Student: The target is an orphan protein from Pseudoalteromonadaceae: MSDIQFLNVDLEIESKQDIAQLVSDLGKSAMVLHYDKDETRQLARIEANIDVTSPDSAINHLCELIESCSRNALKQWLTCTKRTFDIGFQSGRNPKCFNQALHADTLLRISAIGAGIEITLYPVE

The starting binder is a nanobody, numbered sequentially along its chain: QVQLVESGGGVVQPGRSLRLSCAASGFDDIYLSAGWYRQAPGKQRELVASIFVADGTTNYADSVKGRFTISRDNSKNTMYLQMNSLKPEDTAVYYCATLALSGDKLGQYWGQGTQVTVSS

The two are predicted to dock like this:
Amino acid sequence: MSDIQFLNVDLEIESKQDIAQLVSDLGKSAMVLHYDKDETRQLARIEANIDVTSPDSAINHLCELIESCSRNALKQWLTCTKRTFDIGFQSGRNPKCFNQALHADTLLRISAIGAGIEITLYPVE
Amino acid sequence: QVQLVESGGGVVQPGRSLRLSCAASGFDDIYLSAGWYRQAPGKQRELVASIFVADGTTNYADSVKGRFTISRDNSKNTMYLQMNSLKPEDTAVYYCATLALSGDKLGQYWGQGTQVTVSS
């Protein structure tokens, strides 16, 4: 009985180097869901602090935040070994056809900052 | 001041090759991506190829995949476009562009362009 729906986009980042300034800069305008570090790596997951209705709008908002980071945060961005927009969907039986699109300009924007895309489908309970 | 200078354009016959160069100067140390765009007469400027500086990840327009290769020389701050198997439809002004920090925001910077003409 679950309907298919878009949930949100999470920015996933990972580096073998320090990313504390990057996480701090993003956290001023976005929600840091977690930030873990150990002796070999640091990783974080960040989500937009605004209501989003589509993957396209969420990714464009996150791109703006990344593009507006400080010099030191952008240096940390460049060290990342993972830079991924994870698009989350709740799976379900309806509708029979469910479409979400990323516009061409959005794809260019993602590529320009060296990011990739993942899709996560959450199962029906 | 960020400056980009293209070179390597010219007139060639179909099937031949050219190598474009883009020399960059005036950056501080923040330089995220670089690319080649082209504009044919009466058409909009389009992305041809791009490269993300930190890891070398590339993207190509479908019309040039398998024929064009973007590359970068880390030591010289220079980007290249190797253009093989050139076709008349590749005729355009080619521009290099970078996404780089200027002041406190990232900005797109452009070269002046270099003409590539493919005709028999």

Tutor: All structures and binding effects here are computed, and only experiments could confirm them.

Student: Take L32F/Q108Y. Binder Leu32, in CDR1, touches target Leu78 and Ile113, while binder Gln108 has no lasting contact. Is predicted binding poorer than at the start?

Tutor: No, it is stronger, so this becomes the running best. Phe32 keeps both contacts and adds target Leu74 and Trp77, while Tyr108 only grazes target Ala112. The ring probably fills this hydrophobic patch better, though neither edit is tested alone.

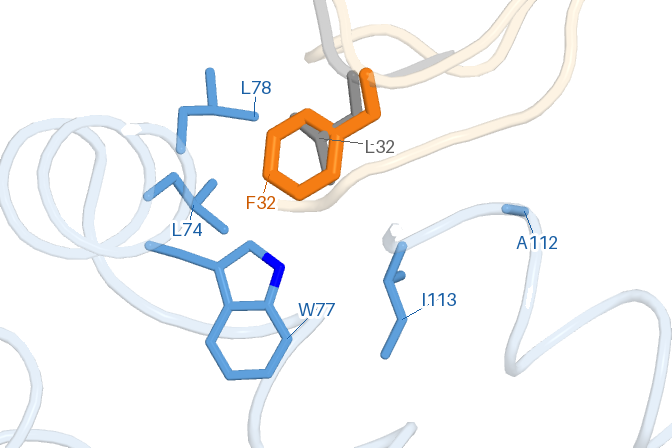
L32F beside target Leu74, Trp77, Leu78 and Ile113, with the old side chain gray, the new one orange and target residues blue. Throughout, dashed lines are the polar contacts of just the one model drawn; a bond that most other predictions lack is treated as absent in the text.

Student: In D28E/Y108F, binder Asp28 starts with a salt bridge to target Arg71, and Tyr108 with that grazing contact. Is predicted binding stronger or weaker?

Tutor: Much weaker. Glu28 keeps the bridge and Phe108 rests against target Ala112, but binder Asn59 loses a hydrogen bond to target Ser111. These changes hardly explain so large a drop.

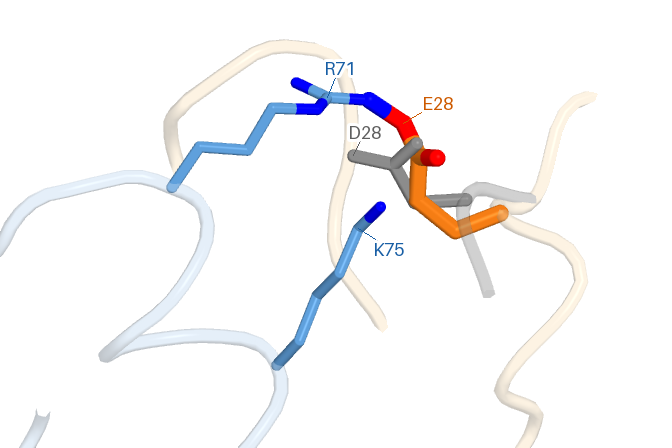
D28E near target Arg71 and Lys75, with the old binder overlaid on the new pose.

Student: D28W/D55Y replaces that bridging Asp28 and binder Asp55, which brushes target Arg83. Is the predicted effect on affinity positive, negative or null?

Tutor: Negative. Trp28 finds no stable partner. Tyr55 hydrogen-bonds to target Ser15 and the backbones of Lys16 and Thr79, but the binder shifts, and its Phe32 leaves target Leu74 and Trp77. The new bonds apparently cannot repay the losses.

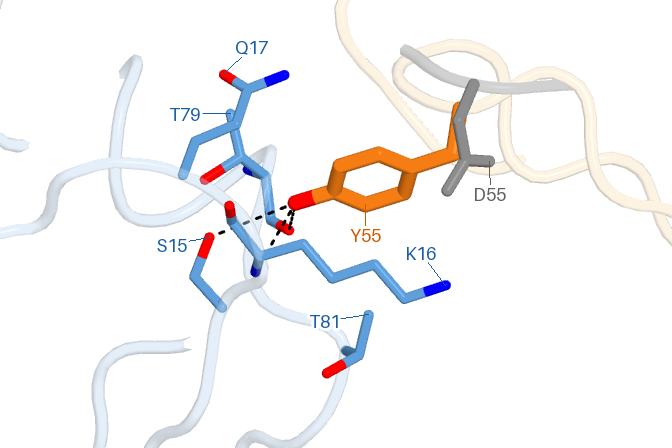
D55Y near target Ser15, Lys16 and Thr79, with the old binder overlaid on the new pose.

Student: Binder Ser33 hydrogen-bonds to the backbone of target Ala112, and binder Asp104 skims target Ser68 and Cys69. Would S33W/D104S be expected to lose grip?

Tutor: Yes, severely. The mutant cannot be placed reliably on the target. Tryptophan may be too bulky for serine's spot, though D104S could contribute.

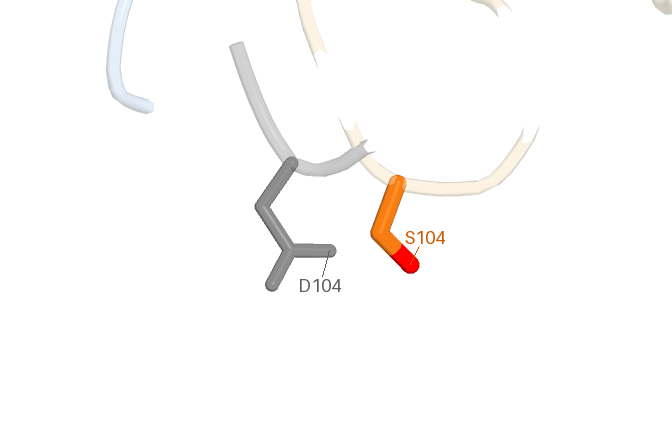
D104S overlaid on the earlier design's pose, with no target residue close enough to draw.

Student: F32K/L99Y changes binder Phe32, on the hydrophobic patch, and Leu99, which leans on target Ala112. Does it count as a predicted gain in binding?

Tutor: No, as a loss. The binder docks differently, with Lys32 forming salt bridges to target Asp10 and Glu47, and Tyr99 bonding to the backbone of target Leu7. A charge probably suits the original patch poorly.

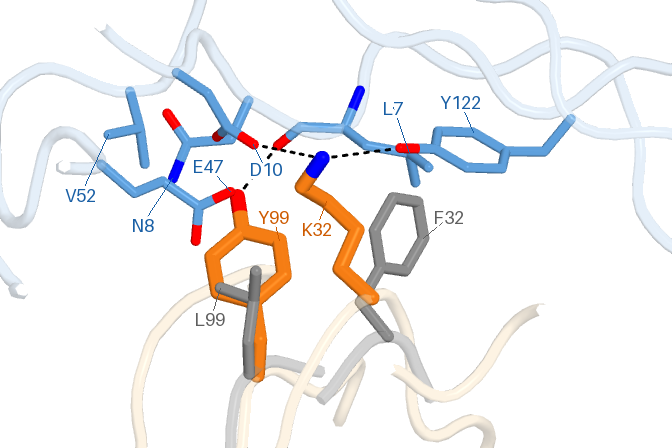
F32K/L99Y near target Leu7, Asp10 and Glu47, with the old binder overlaid on the new pose.

Student: F32S/A54L replaces the same ring and binder Ala54, which lightly touches target Leu78 and Arg83. Is this mutant predicted to bind more poorly than the running best?

Tutor: No, comparably, and the running best stays. In a shifted pose, Ser32 touches target Leu78 and hydrogen-bonds to Arg83, while Leu54 meets target Thr79. Binder Asp55 gains a salt bridge to target Lys16, but binder Ser33 loses its hydrogen bond. Gains and losses seem to cancel.

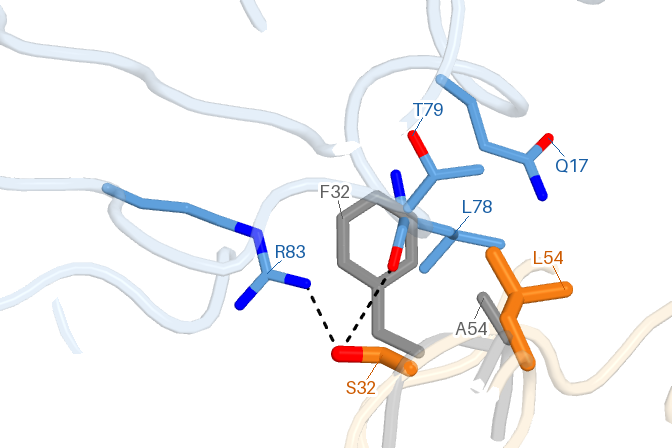
F32S/A54L near target Leu78, Thr79 and Arg83, with the old binder overlaid on the new pose.

Student: S33F/L106K alters binder Ser33, on target Ala112, and binder Leu106, which touches target Leu74 and bonds backbone to backbone with Glu67. Which describes the modelled binding, stronger or weaker?

Tutor: Far weaker, with no dependable pose. Phenylalanine may crowd target Ala112, and lysine may suit target Leu74 poorly, but their effects cannot be separated.

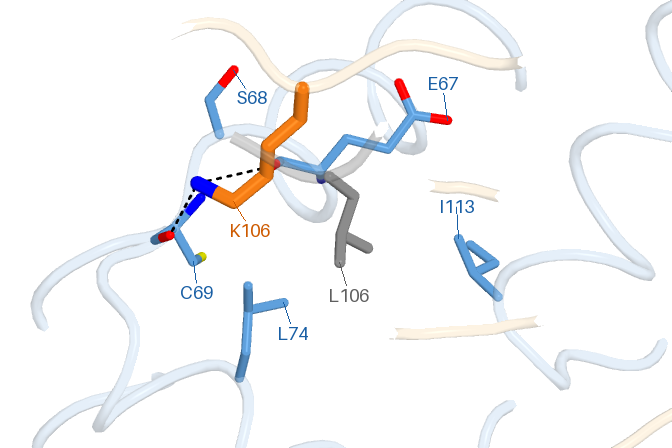
L106K near target Glu67, Leu74 and Ile113.

Student: F32I/K105R changes binder Phe32 on its patch and Lys105, which forms a salt bridge with target Glu64. Which way does computed affinity move, if at all?

Tutor: Down. Arg105 keeps the bridge, but Ile32 holds only target Leu78, and binder Phe52 loses target Ala112. The smaller, branched side chain probably cannot span the patch.

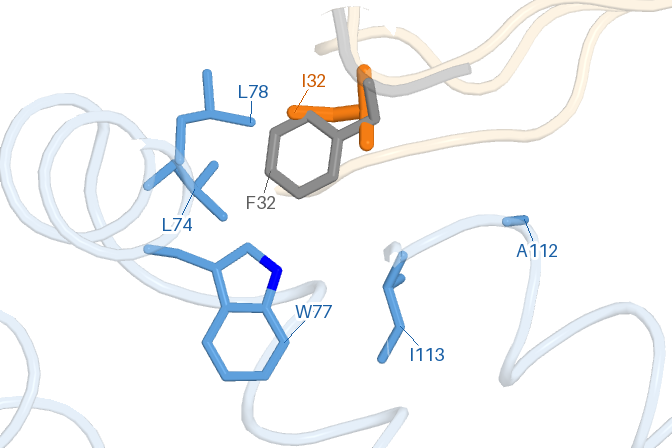
F32I beside target Leu74, Trp77, Leu78 and Ile113.

Student: Binder Asp28 pairs with target Arg71, and binder Ile30 lies against target Lys75. Would D28W/I30L loosen the predicted grip?

Tutor: No, it tightens, and this mutant becomes the running best. Leu30 reaches target Leu74 and Leu78 as well as Lys75, while Trp28 gives up the bridge without a lasting replacement. Leucine's wider hydrophobic contact is the likelier cause, although it is never tested alone.

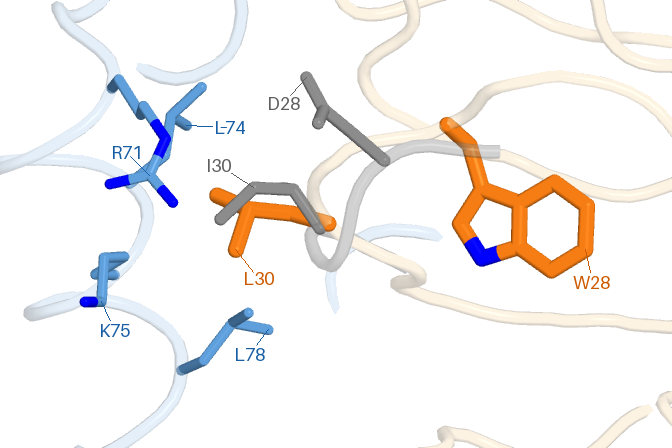
D28W/I30L near target Arg71, Leu74, Lys75 and Leu78.

Student: F32Y/D55G changes binder Phe32 on the patch and Asp55, at the edge of target Arg83. Should we expect a gain in binding?

Tutor: No, a large loss, and no convincing pose emerges. Burying a hydroxyl may be costly, or glycine may make CDR2 too flexible.

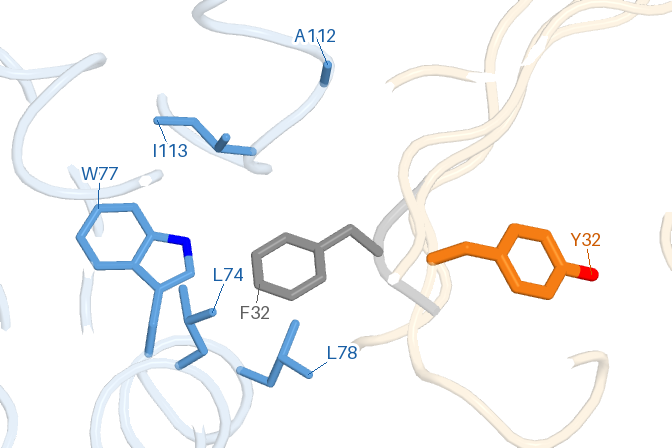
F32Y overlaid on the earlier design's pose, beside target Leu74, Trp77, Leu78 and Ile113.

Student: Binder Ala54 now rests on target Leu78, and binder Leu99 on target Ala112. Is A54V/L99V predicted to bind less well than the running best?

Tutor: Yes. Both valines keep those partners, and binder Tyr108 gains a hydrogen bond to the backbone of target Leu108. However, binder Phe32 loses target Ile113 and binder Phe52 loses target Ala112, suggesting that the rings sit less snugly.

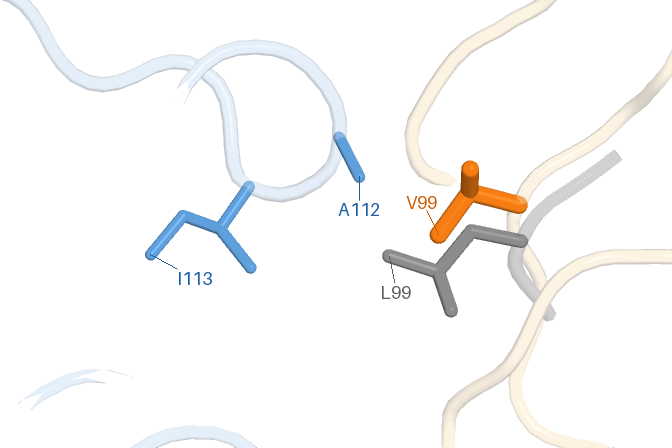
L99V beside target Ala112 and Ile113.

Student: D29I/L99E replaces binder Asp29, salt-bridged to target Arg71, and binder Leu99, on target Ala112. Is the prediction stronger or weaker binding?

Tutor: Much weaker, with no trustworthy placement. Isoleucine cannot form the bridge, and glutamate brings charge to a nonpolar contact, so either could be responsible.

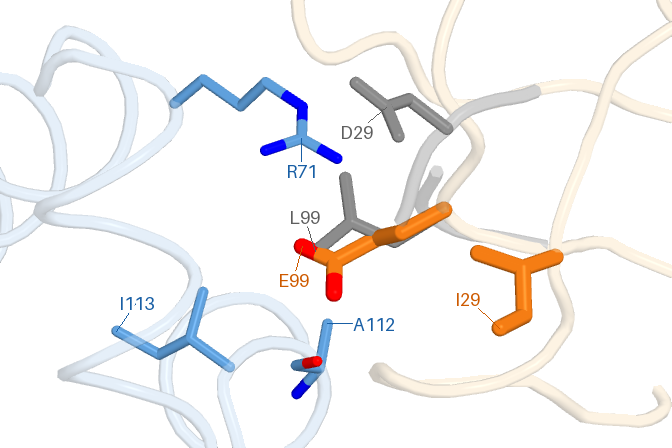
D29I/L99E overlaid on the earlier design's pose, near target Arg71, Ala112 and Ile113.

Student: N59H/L99R changes the same leucine and binder Asn59, which just reaches target Ser111. Is the computed effect on affinity positive, negative or null?

Tutor: Strongly negative, and the pose is uncertain. Arginine may fit beside target Ala112 as poorly as glutamate, though histidine's share is unknown.

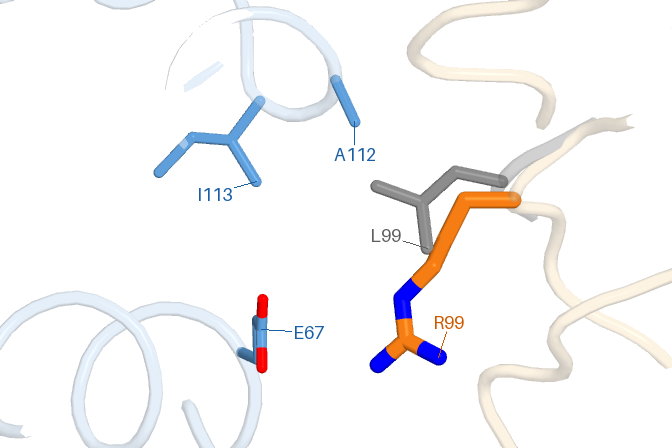
L99R overlaid on the earlier design's pose, near target Glu67, Ala112 and Ile113.

Student: In the running best, neither Lys105 nor Gly107 keeps a consistent target contact. Would K105R/G107S be expected to lose grip?

Tutor: No, its predicted grip tightens, making it the running best. Arg105 forms salt bridges with target Glu64 and Glu67 and a hydrogen bond with Ser68, despite the like charge of target Arg109 nearby. Binder Leu106 regains its backbone bond to target Glu67, while Ser107 has no steady partner. Arginine seems suited to this acidic spot, but it also appears in the poorer F32I/K105R, so context or Ser107 may matter.

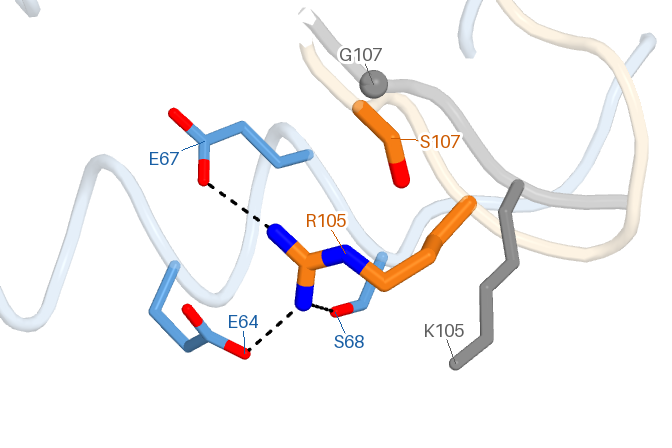
K105R/G107S near target Glu64, Glu67 and Ser68.

Student: S33N/L106F changes binder Ser33, bonded to target Ala112, and binder Leu106, against target Glu67 and Leu74. Is it a predicted gain-of-binding mutant?

Tutor: No, it loses heavily and has no reliable pose. Both side chains grow, so crowding is plausible at either site.

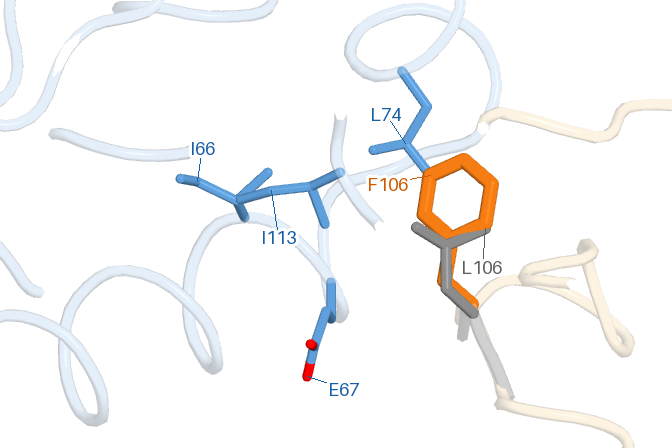
L106F near target Ile66, Glu67, Leu74 and Ile113.

Student: F32M/F52Q replaces binder Phe32 on the patch and Phe52, which covers target Leu78, Arg83, Ala112, Ile113 and Gly114. Is modelled binding poorer than for the running best?

Tutor: Yes, far poorer. Met32 only brushes target Leu78, and Gln52 skims target Cys80 and Arg83. The binder shifts, losing its Asp29 salt bridge and Leu30's contacts with target Leu74 and Lys75. Together, the rings probably anchor the pose.

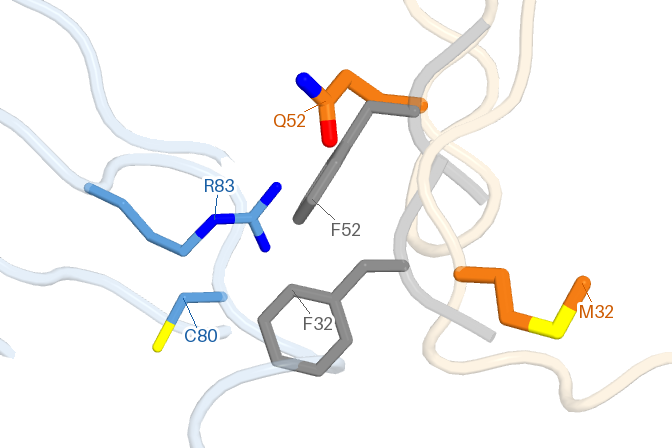
F32M/F52Q near target Cys80 and Arg83, with the old binder overlaid on the new pose.

Student: Which design is best overall?

Tutor: The one carrying D28W/I30L/L32F/K105R/G107S/Q108Y. It is predicted to bind far better than the start, with moderate confidence in its interface: QVQLVESGGGVVQPGRSLRLSCAASGFWDLYFSAGWYRQAPGKQRELVASIFVADGTTNYADSVKGRFTISRDNSKNTMYLQMNSLKPEDTAVYYCATLALSGDRLSYYWGQGTQVTVSS

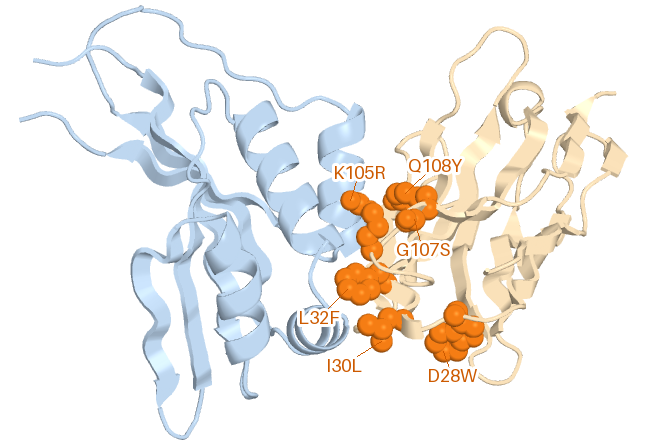
The final complex, with the target pale blue, the binder pale orange and side chains that differ from the start as orange spheres.

Student: What does this target want from a binder?

Tutor: The predictions favor hydrophobic cover for its helical Leu74, Trp77, Leu78, Ala112 and Ile113, supplied by binder Phe32 and Phe52 and leucines at 30, 99, 101 and 106. Framework Leu47 adds contact with target Leu108, and small Ser33 bonds to the backbone of target Ala112. Complementary charges flank this core: binder Asp29 meets target Arg71, and binder Arg105 meets target Glu64 and Glu67.

Because the edits come in pairs, lessons about single positions are tentative. Still, the predictions favor keeping both binder rings and Leu99, and avoiding charge at 32 or 99, larger residues at 33, and new peripheral contacts that cost the hydrophobic core.